Editing a nanobody against a metal-dependent transcriptional regulator

Target, a metal-dependent transcriptional regulator from the Terrabacteria group (possibly one domain of it): MSKKIYESGEMYLETILRLKETQETVRFVDIVKETKKAKSTVSQALTELKTKSFLKEGPNGELLLTKKGRKVAEDIYEKHCILTEFFIKLGVDPRIAEEDSCKFEHDISEETFQAIKKALEKGEPL

Starting binder, a nanobody (VHH): QVQLQESGGGLVQAGGSLRLSCAASGGPFRLNSMGWFRQAPGKEREFVAASTSISGSPYYADSVRGRFTISRDNAKNTVYLEMNSLKPEDTAVYYCAANRGVLTEKSSPSDVNFWGQGTQVTVSS

This is the structural model for those sequences.
């Protein structure tokens, strides 16, 4: 079962959330620069997110997360953080851990994620 | 905008102790890692210690391991650095650092999303 469109949508939503932490305004060009994806790829993805009500466009092309979009972005951010620490505690170099977290955070089952999260919160040896 | 407010710096004799604190404010932010970097005169800013919000895992530079203790109060968005057995080489401006991602002893200043204003720690011999 393919989740490709939904998974790339999650990446864009998380990217918008992340950039808003350091910028007042996030626009199309910021997403292209941050993701290093082709402009046409980004444009198509953002259009789908707006159509599905995850994203809306404000004045002067500002990208704004809807309540629905923000929840998805926040969920992905949490998975990113937990998976990154998990890999680091397994002995993975932090840079590689960050990269691998980006690959896994969209596909990991909720059951597996919650198990990892609980293990980290308890401080148990892995 | 995230604002980081440090406190607790000062002058102390070698072998002494200080406790630094840093509180984050300015709205709901995803700040998974909070901690400290320091900059001695003529040197680059370097990692000291950090803690994560989810697991509370501490990370320390080798030069401070065993002497400094990082702790975090997630309810207050505050991180604390207890500095014991201070040495003259610990003299520096200590900057609170906050980041969406994990900060570790391998992190550089360019990895940090938000900085505090800095607080001076001076250890006299």
């Amino acid at each position: 079962m393919s989740k490709k469109i939904y998974e790339s949508g999650e990446m864009y939503l998380e990217t918008i959330l992340r950039l808003k932490e350091t910028q007042e305004t996030v626009r199309f060009v910021d997403i292209v620069k941050e993701t290093k994806k082709a402009k046409s790829t980004v444009s198509q993805a953002l259009t789908e997110l707006k159509t599905k009500s995850f994203l809306k466009e404000g004045p002067n092309g500002e990208l704004l997360l809807t309540k629905k979009g923000r929840k998805v972005a926040e969920d992905i951010y949490e998975k990113h953080c937990i998976l990154t620490e998990f890999f680091i505690k397994l002995g993975v170099d932090p840079r590689i851990a960050e990269e691998d977290s980006c690959k896994f955070e969209h596909d990991i089952s909720e059951e597996t994620f919650q198990a990892i999260k609980k293990a980290l919160e308890k401080g148990e040896p892995l | 905008q995230v604002q980081l407010q440090e406190s607790g710096g000062g002058l102390v004799q070698a072998g002494g102790s200080l406790r630094l604190s840093c509180a984050a404010s300015g709205g709901p932010f995803r700040l998974n890692s909070m901690g400290w970097f320091r900059q001695a005169p003529g040197k680059e800013r370097e990692f000291v210690a950090a803690s994560t919000s989810i697991s509370g895992s501490p990370y320390y530079a080798d030069s401070v391991r065993g002497r400094f203790t990082i702790s975090r109060d997630n309810a207050k968005n505050t991180v604390y650095l207890e500095m014991n057995s201070l040495k003259p080489e610990d003299t520096a401006v200590y900057y609170c650092a906050a980041n969406r991602g994990v900060l570790t002893e391998k992190s550089s200043p360019s990895d940090v999303n938000f900085w505090g204003q800095g607080t001076q720690v001076t250890v006299s011999s």

The site lies on the target's helices, where charged residues such as E21, E85 and K89 mix with the less polar Y77, C81, I82, I88 and P94. The starting nanobody reaches it with its binding loops, CDR1, CDR2 and CDR3. Residues are numbered sequentially along each chain, not by an antibody scheme.

All structures and effects on binding are computed, not measured. Each round edits the template, meaning the best binder so far, beginning with the starting design.

Round 1. What does I54R/Y59K, a pair of edits in CDR2, do to the design? Prediction: It is severely damaging, and the template stays. In the template, binder I54 rests against target I82, and binder Y59 against target I88. The variant cannot be placed reliably, so its contacts are unknown. Positive side chains are probably poor partners for these isoleucines, though either edit could be responsible.

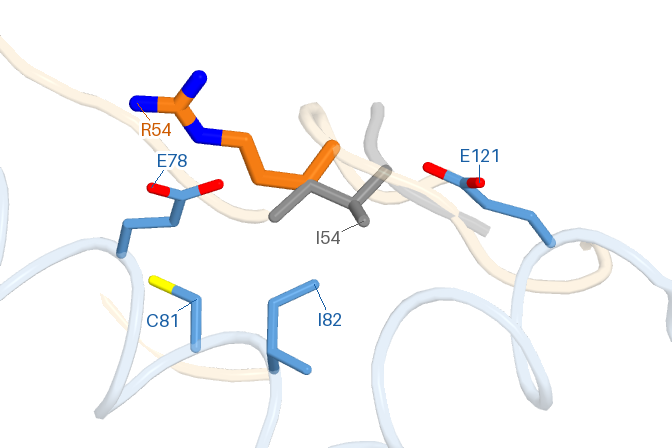
Binder edit I54R, with the old side chain in gray, the new one in orange, and target E78, C81, I82 and E121 in blue. Only one of the repeated predictions is pictured each time, with dashes for its possible hydrogen bonds; the text follows the consensus of the predictions, so the two can differ.

Round 2. How does S57E/K106L, spanning CDR2 and CDR3, fare? Prediction: It underperforms by a wide margin in silico and is dropped. Before the edits, binder S57 hydrogen-bonds to target K89, while binder K106 forms a salt bridge with target D93 and touches target P94. A glutamate might seem a natural partner for K89, yet no dependable binding mode emerges. Leucine cannot keep the bridge to D93, which may contribute to the loss.

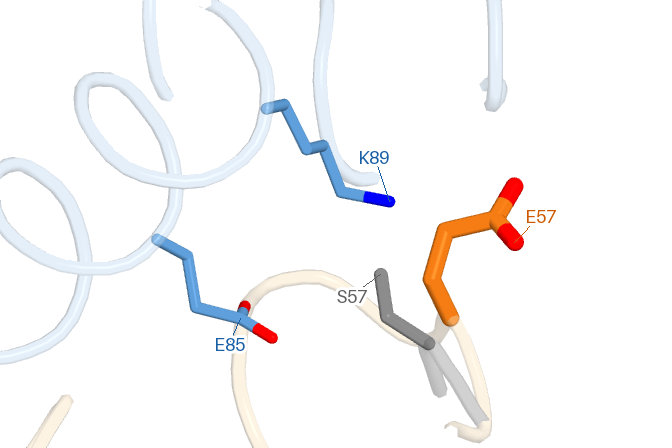
Binder edit S57E with target E85 and K89, the variant overlaid on the earlier design's pose.

Round 3. What is the effect of T104E alone, in CDR3? Prediction: The edit is predicted to weaken binding, so threonine stays. Binder T104 sits against target P94, and the variant's placement is too uncertain to show what glutamate does instead. A longer, charged side chain may be costly to shield from water beside the nonpolar proline ring.

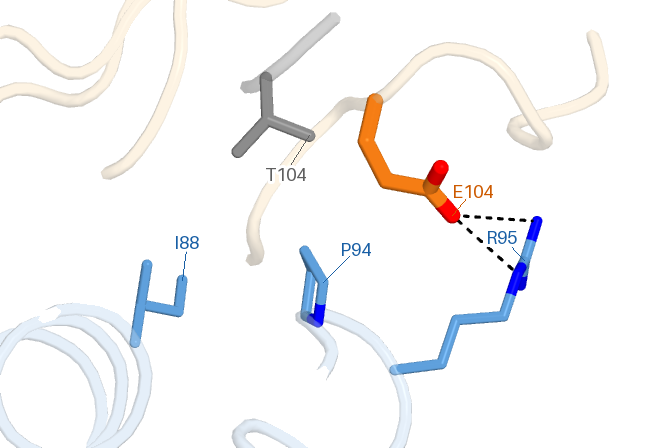
Binder edit T104E with target I88, P94 and R95.

Round 4. What follows from R30N/T52S, in CDR1 and CDR2? Prediction: The pair is tolerated, performing about as well as the template, and is not carried forward. Binder R30 has a salt bridge to target E74 and a backbone hydrogen bond to target Y77. N30 gives up both but lies against target E21 and Y77. Binder S52 keeps the hydroxyl group and the hydrogen bond to target E85, while binder V102 and T104 lose touch with target I88 and P94. The even result suggests that the E74 bridge is dispensable here.

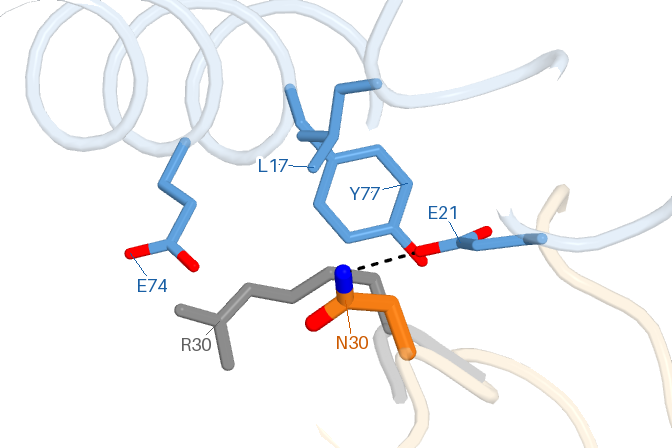
Binder edit R30N with target L17, E21, E74 and Y77.

Round 5. How does the design respond to S53A/S57R, both in CDR2? Prediction: The variant outperforms the template in silico and replaces it. Binder S53 has no stable contact, and A53 only grazes target Y77 and C81. At binder position 57, the hydrogen bond to target K89 gives way to a salt bridge with target E85, and the arginine also lies along target L120 and hydrogen-bonds to its backbone. The nanobody shifts, bringing its P28 and L31 onto target E21 and its L31 onto target L17, while its R30 leaves target Y77. Arginine's reach and charge plausibly help, but its share cannot be separated from alanine's.

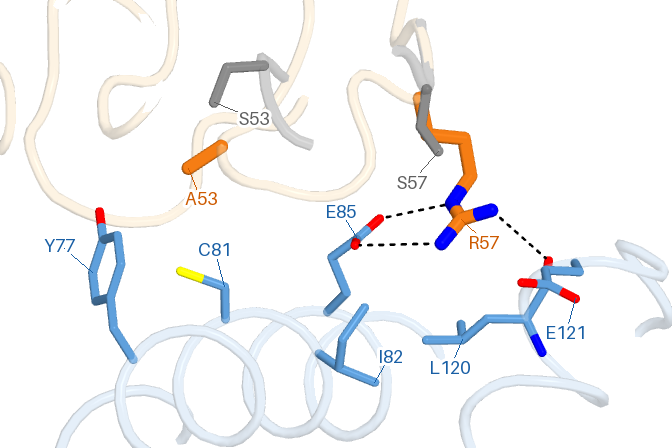
Binder edits S53A/S57R with target Y77, C81, E85 and L120, the old binder overlaid on the new pose.

Round 6. What does the single CDR3 edit N99R do? Prediction: It is predicted to strengthen binding and joins the template. Binder N99 makes no lasting contact, whereas R99 forms a salt bridge with target E98. A backbone hydrogen bond to target Y77 passes from binder R100 to G101, and binder R30 comes near the like charge of target R70. The gain belongs to this edit, most likely because a long, positive side chain reaches an acidic residue the binder has left unused.

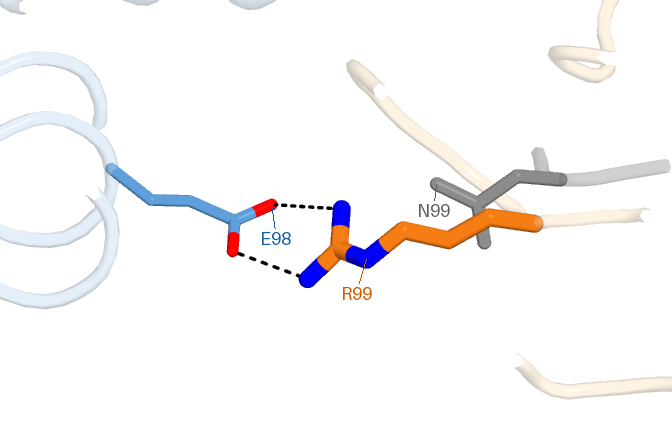
Binder edit N99R with target E98.

Round 7. What comes of T52A/K106F, in CDR2 and CDR3? Prediction: The pair is highly damaging and is set aside. In the current template, binder T52 touches target E85 and binder K106 lies against target I88. No trustworthy complex emerges for the variant. Phenylalanine might look suited to an isoleucine neighbor, but as in round 2, a hydrophobic replacement for K106 accompanies a large loss. In both cases a second edit clouds the cause.

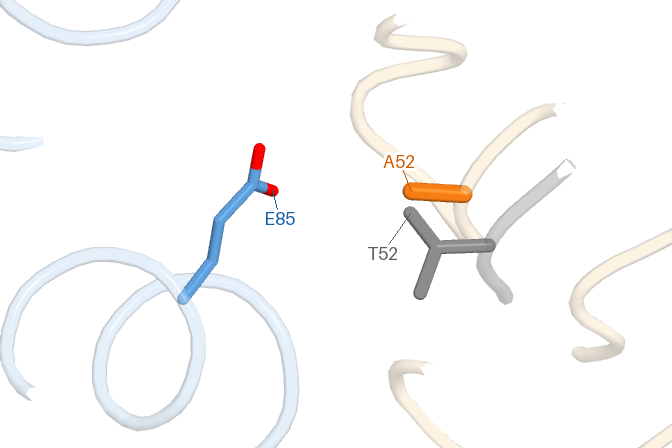
Binder edit T52A with target E85.

Round 8. How does Y59Q/T104Y, in the same two loops, compare with the template? Prediction: It underperforms heavily in silico and is not kept. Binder Y59 hydrogen-bonds to target E85 and rests against both E85 and K89, whereas Q59 scarcely reaches E85. Binder T104 only brushes target I88, while Y104 settles against target I88 and P94. Binder framework residue V2 also parts from target T22. The new packing may fail to repay the loss of Y59's ring and hydroxyl, or Y104 may itself be a burden.

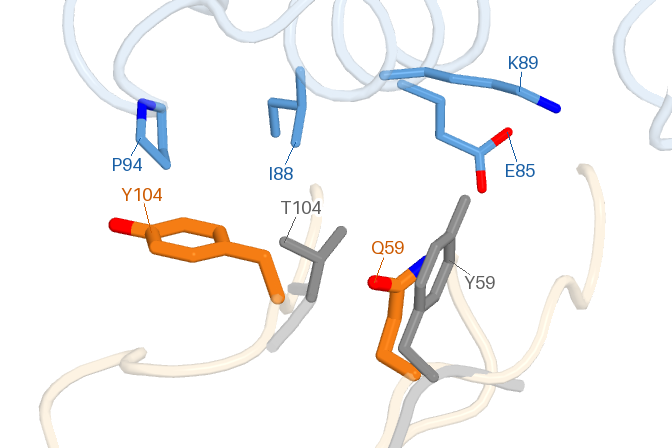
Binder edits Y59Q/T104Y with target E85, I88, K89 and P94.

Round 9. What happens with P28H/T52Y, in CDR1 and CDR2? Prediction: Binding is predicted to weaken, and the template stands. Binder P28 lightly touches target E21, while H28 meets it more fully and hydrogen-bonds to target R70. Binder Y52 contacts target E85, as threonine does. Some packing is gained elsewhere, but binder V2 leaves target T22, and binder R30 loses its bridge to target E74 while moving clear of target R70. These mixed changes do not clearly explain the decline.

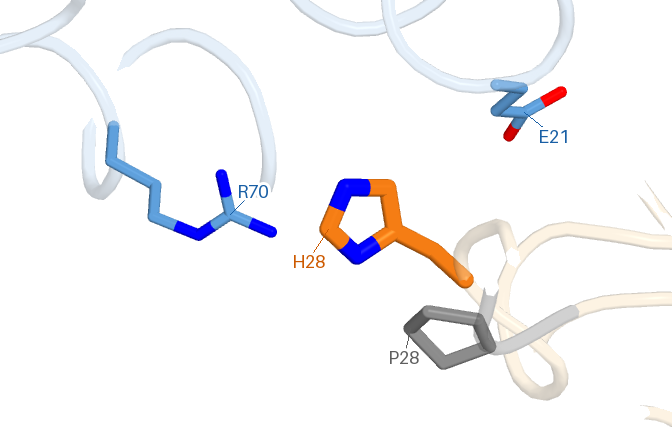
Binder edit P28H with target E21 and R70.

Round 10. What is the result of S107V/S110E, both in CDR3? Prediction: The pair is advantageous, and this variant becomes the template. Neither serine has a consistent contact with the target. Binder V107 now rests on target P94, and binder E110 forms a salt bridge with target R95. Elsewhere, binder L31 gains a backbone hydrogen bond to target E21, and binder T52 no longer presses on target E85. A nonpolar group on proline and an acid beside arginine are both sensible matches, so either or both may supply the gain.

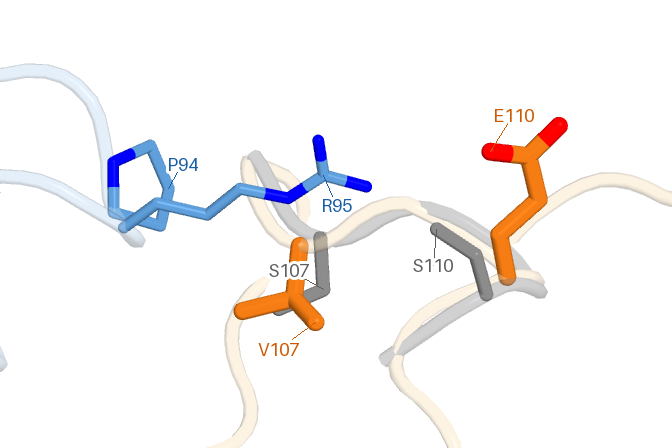
Binder edits S107V/S110E with target P94 and R95.

Round 11. Where does P28Y/K106N, in CDR1 and CDR3, leave the design? Prediction: The variant underperforms in silico and is dropped. Binder P28 lies against target E21, whereas Y28 meets it through a hydrogen bond between the backbones. Binder N106 keeps lysine's contacts with target I88 and P94, but binder I54 loses target I82. The edited positions explain little, and the cost may lie partly in that lost hydrophobic contact.

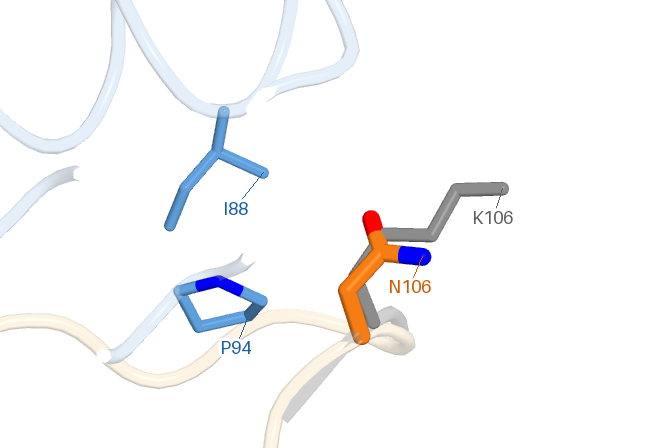
Binder edit K106N with target I88 and P94.

Round 12. What about P28Y/R57D, in CDR1 and CDR2? Prediction: This combination is predicted to weaken binding, so the template is unchanged. The nanobody adopts a different pose. In place of proline's contact with target E21, binder Y28 lies against target L17, E74 and Y77 and hydrogen-bonds to E74. Binder D57 pairs with target K89, giving up arginine's bridge to target E85 and contact with target L120. The new contacts apparently do not make up for the arrangement they replace.

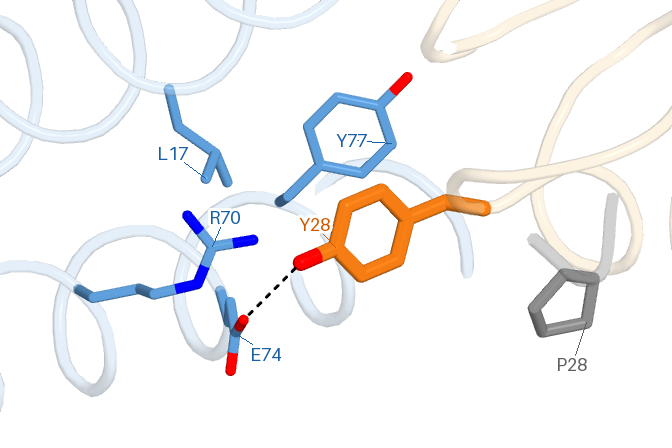
Binder edit P28Y with target L17, R70, E74 and Y77, the old binder overlaid on the new pose.

Round 13. How does L31W/K106N, in CDR1 and CDR3, perform? Prediction: It is strongly damaging and is discarded. Binder L31 nestles among target L17, E21 and Y77, with backbone hydrogen bonds to E21 and Y77. W31 instead meets target E78 and C81 in a shifted pose. Binder N106 has no stable contact, and binder R57 and Y59 come away from target L120 and K89, respectively. Tryptophan may be too bulky for leucine's niche, displacing other loops as a result.

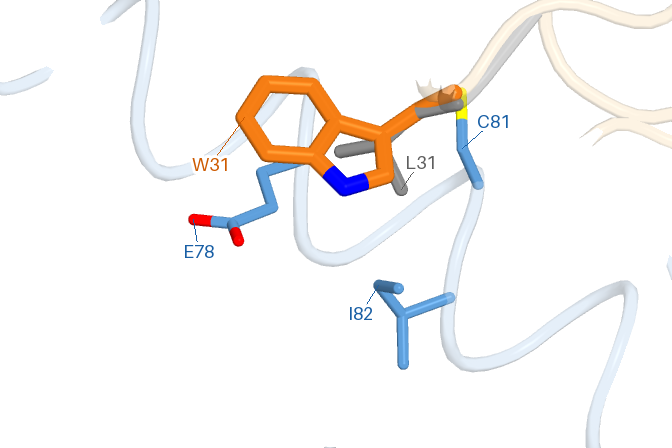
Binder edit L31W with target E78, C81 and I82, the old binder overlaid on the new pose.

Round 14. What does L31W/R57D, in CDR1 and CDR2, produce? Prediction: Binding is predicted to weaken greatly, and the template stays. The pose shifts, and binder W31 lies along target Y77, E78, C81 and I82 without leucine's backbone hydrogen bonds. Binder I54 loses target Y77 and E78, suggesting that tryptophan competes for its surface. Binder D57 again trades target E85 and L120 for a bridge to K89. New hydrogen bonds from binder N32 and T52 do not appear to compensate.

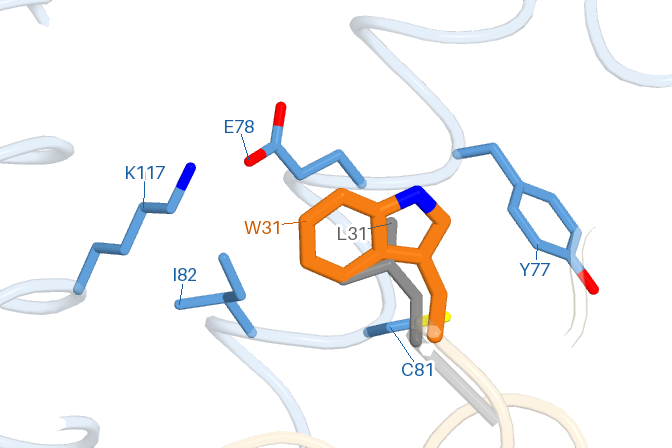
Binder edit L31W with target Y77, E78, C81 and I82, the old binder overlaid on the new pose.

Round 15. What is the effect of L31W/V102G, in CDR1 and CDR3? Prediction: The variant underperforms sharply in silico and is not adopted. The nanobody shifts, and its W31 merely skims target Y77 and C81 instead of filling leucine's place. Binder V102 covers target C81, T84 and E85, while G102, lacking a side chain, hardly reaches T84. Lost packing at both positions probably matters. L31W accompanies a large loss with every partner edit, which implicates it, although it is never tested alone.

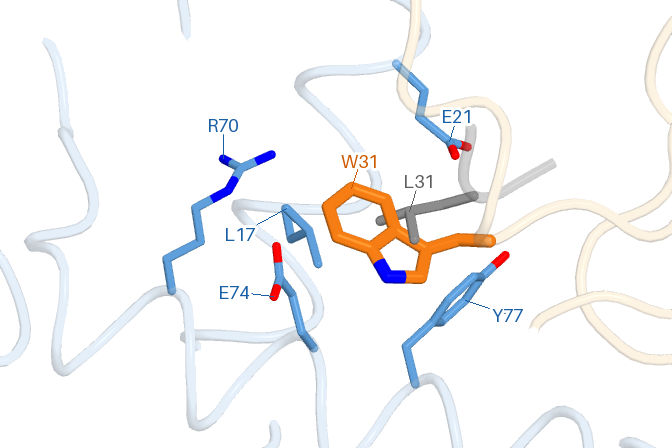
Binder edit L31W with target L17, E21, R70, E74 and Y77.

The best design is the template from round 10, carrying S53A/S57R/N99R/S107V/S110E. It far outperforms the starting design in silico, and its interface is predicted with confidence.

Final binder: QVQLQESGGGLVQAGGSLRLSCAASGGPFRLNSMGWFRQAPGKEREFVAASTAISGRPYYADSVRGRFTISRDNAKNTVYLEMNSLKPEDTAVYYCAARRGVLTEKVSPEDVNFWGQGTQVTVSS

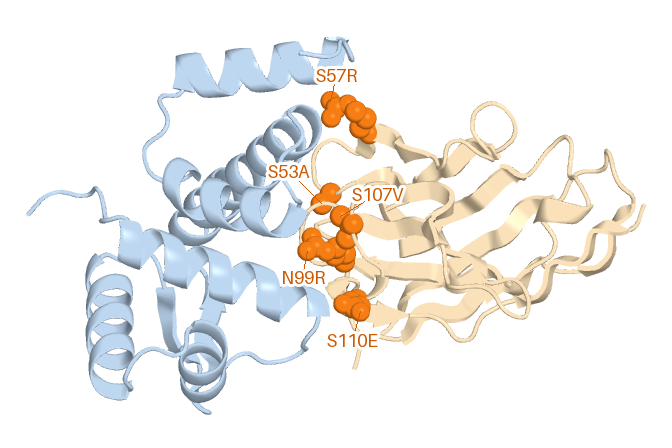
The whole final complex, with the target in pale blue, the binder in pale orange, and side chains that differ from the start as orange spheres.

What does this target want from a binder? The predictions favor a center of medium-sized hydrophobic side chains: binder L31 against target L17, E21 and Y77, binder I54 against target Y77, E78, C81 and I82, and binder V102 against target C81, T84 and E85. Target Y77 also takes backbone hydrogen bonds from binder L31 and G101. Target E85 is met by hydrogen-bond donors and a positive charge, supplied by binder S55, Y59 and R57.

Around that center, the predictions favor long, charged side chains facing opposite charges, with binder R99 at target E98 and binder E110 joining its neighbor D111 at target R95. They also favor packing on target P94, through binder V107 and K106. Of the retained edits, only N99R is shown to help on its own.

The predictions disfavor glutamate at binder position 104. With less certainty, because the edits come in pairs, they also disfavor tryptophan at 31, aromatic rings at 28, acids at 57, and replacing I54, Y59, V102 or K106 with the residues tried. A new contact is not enough in itself: the favored designs build on small polar positions that have little or no contact, and leave the central hydrophobic residues in place.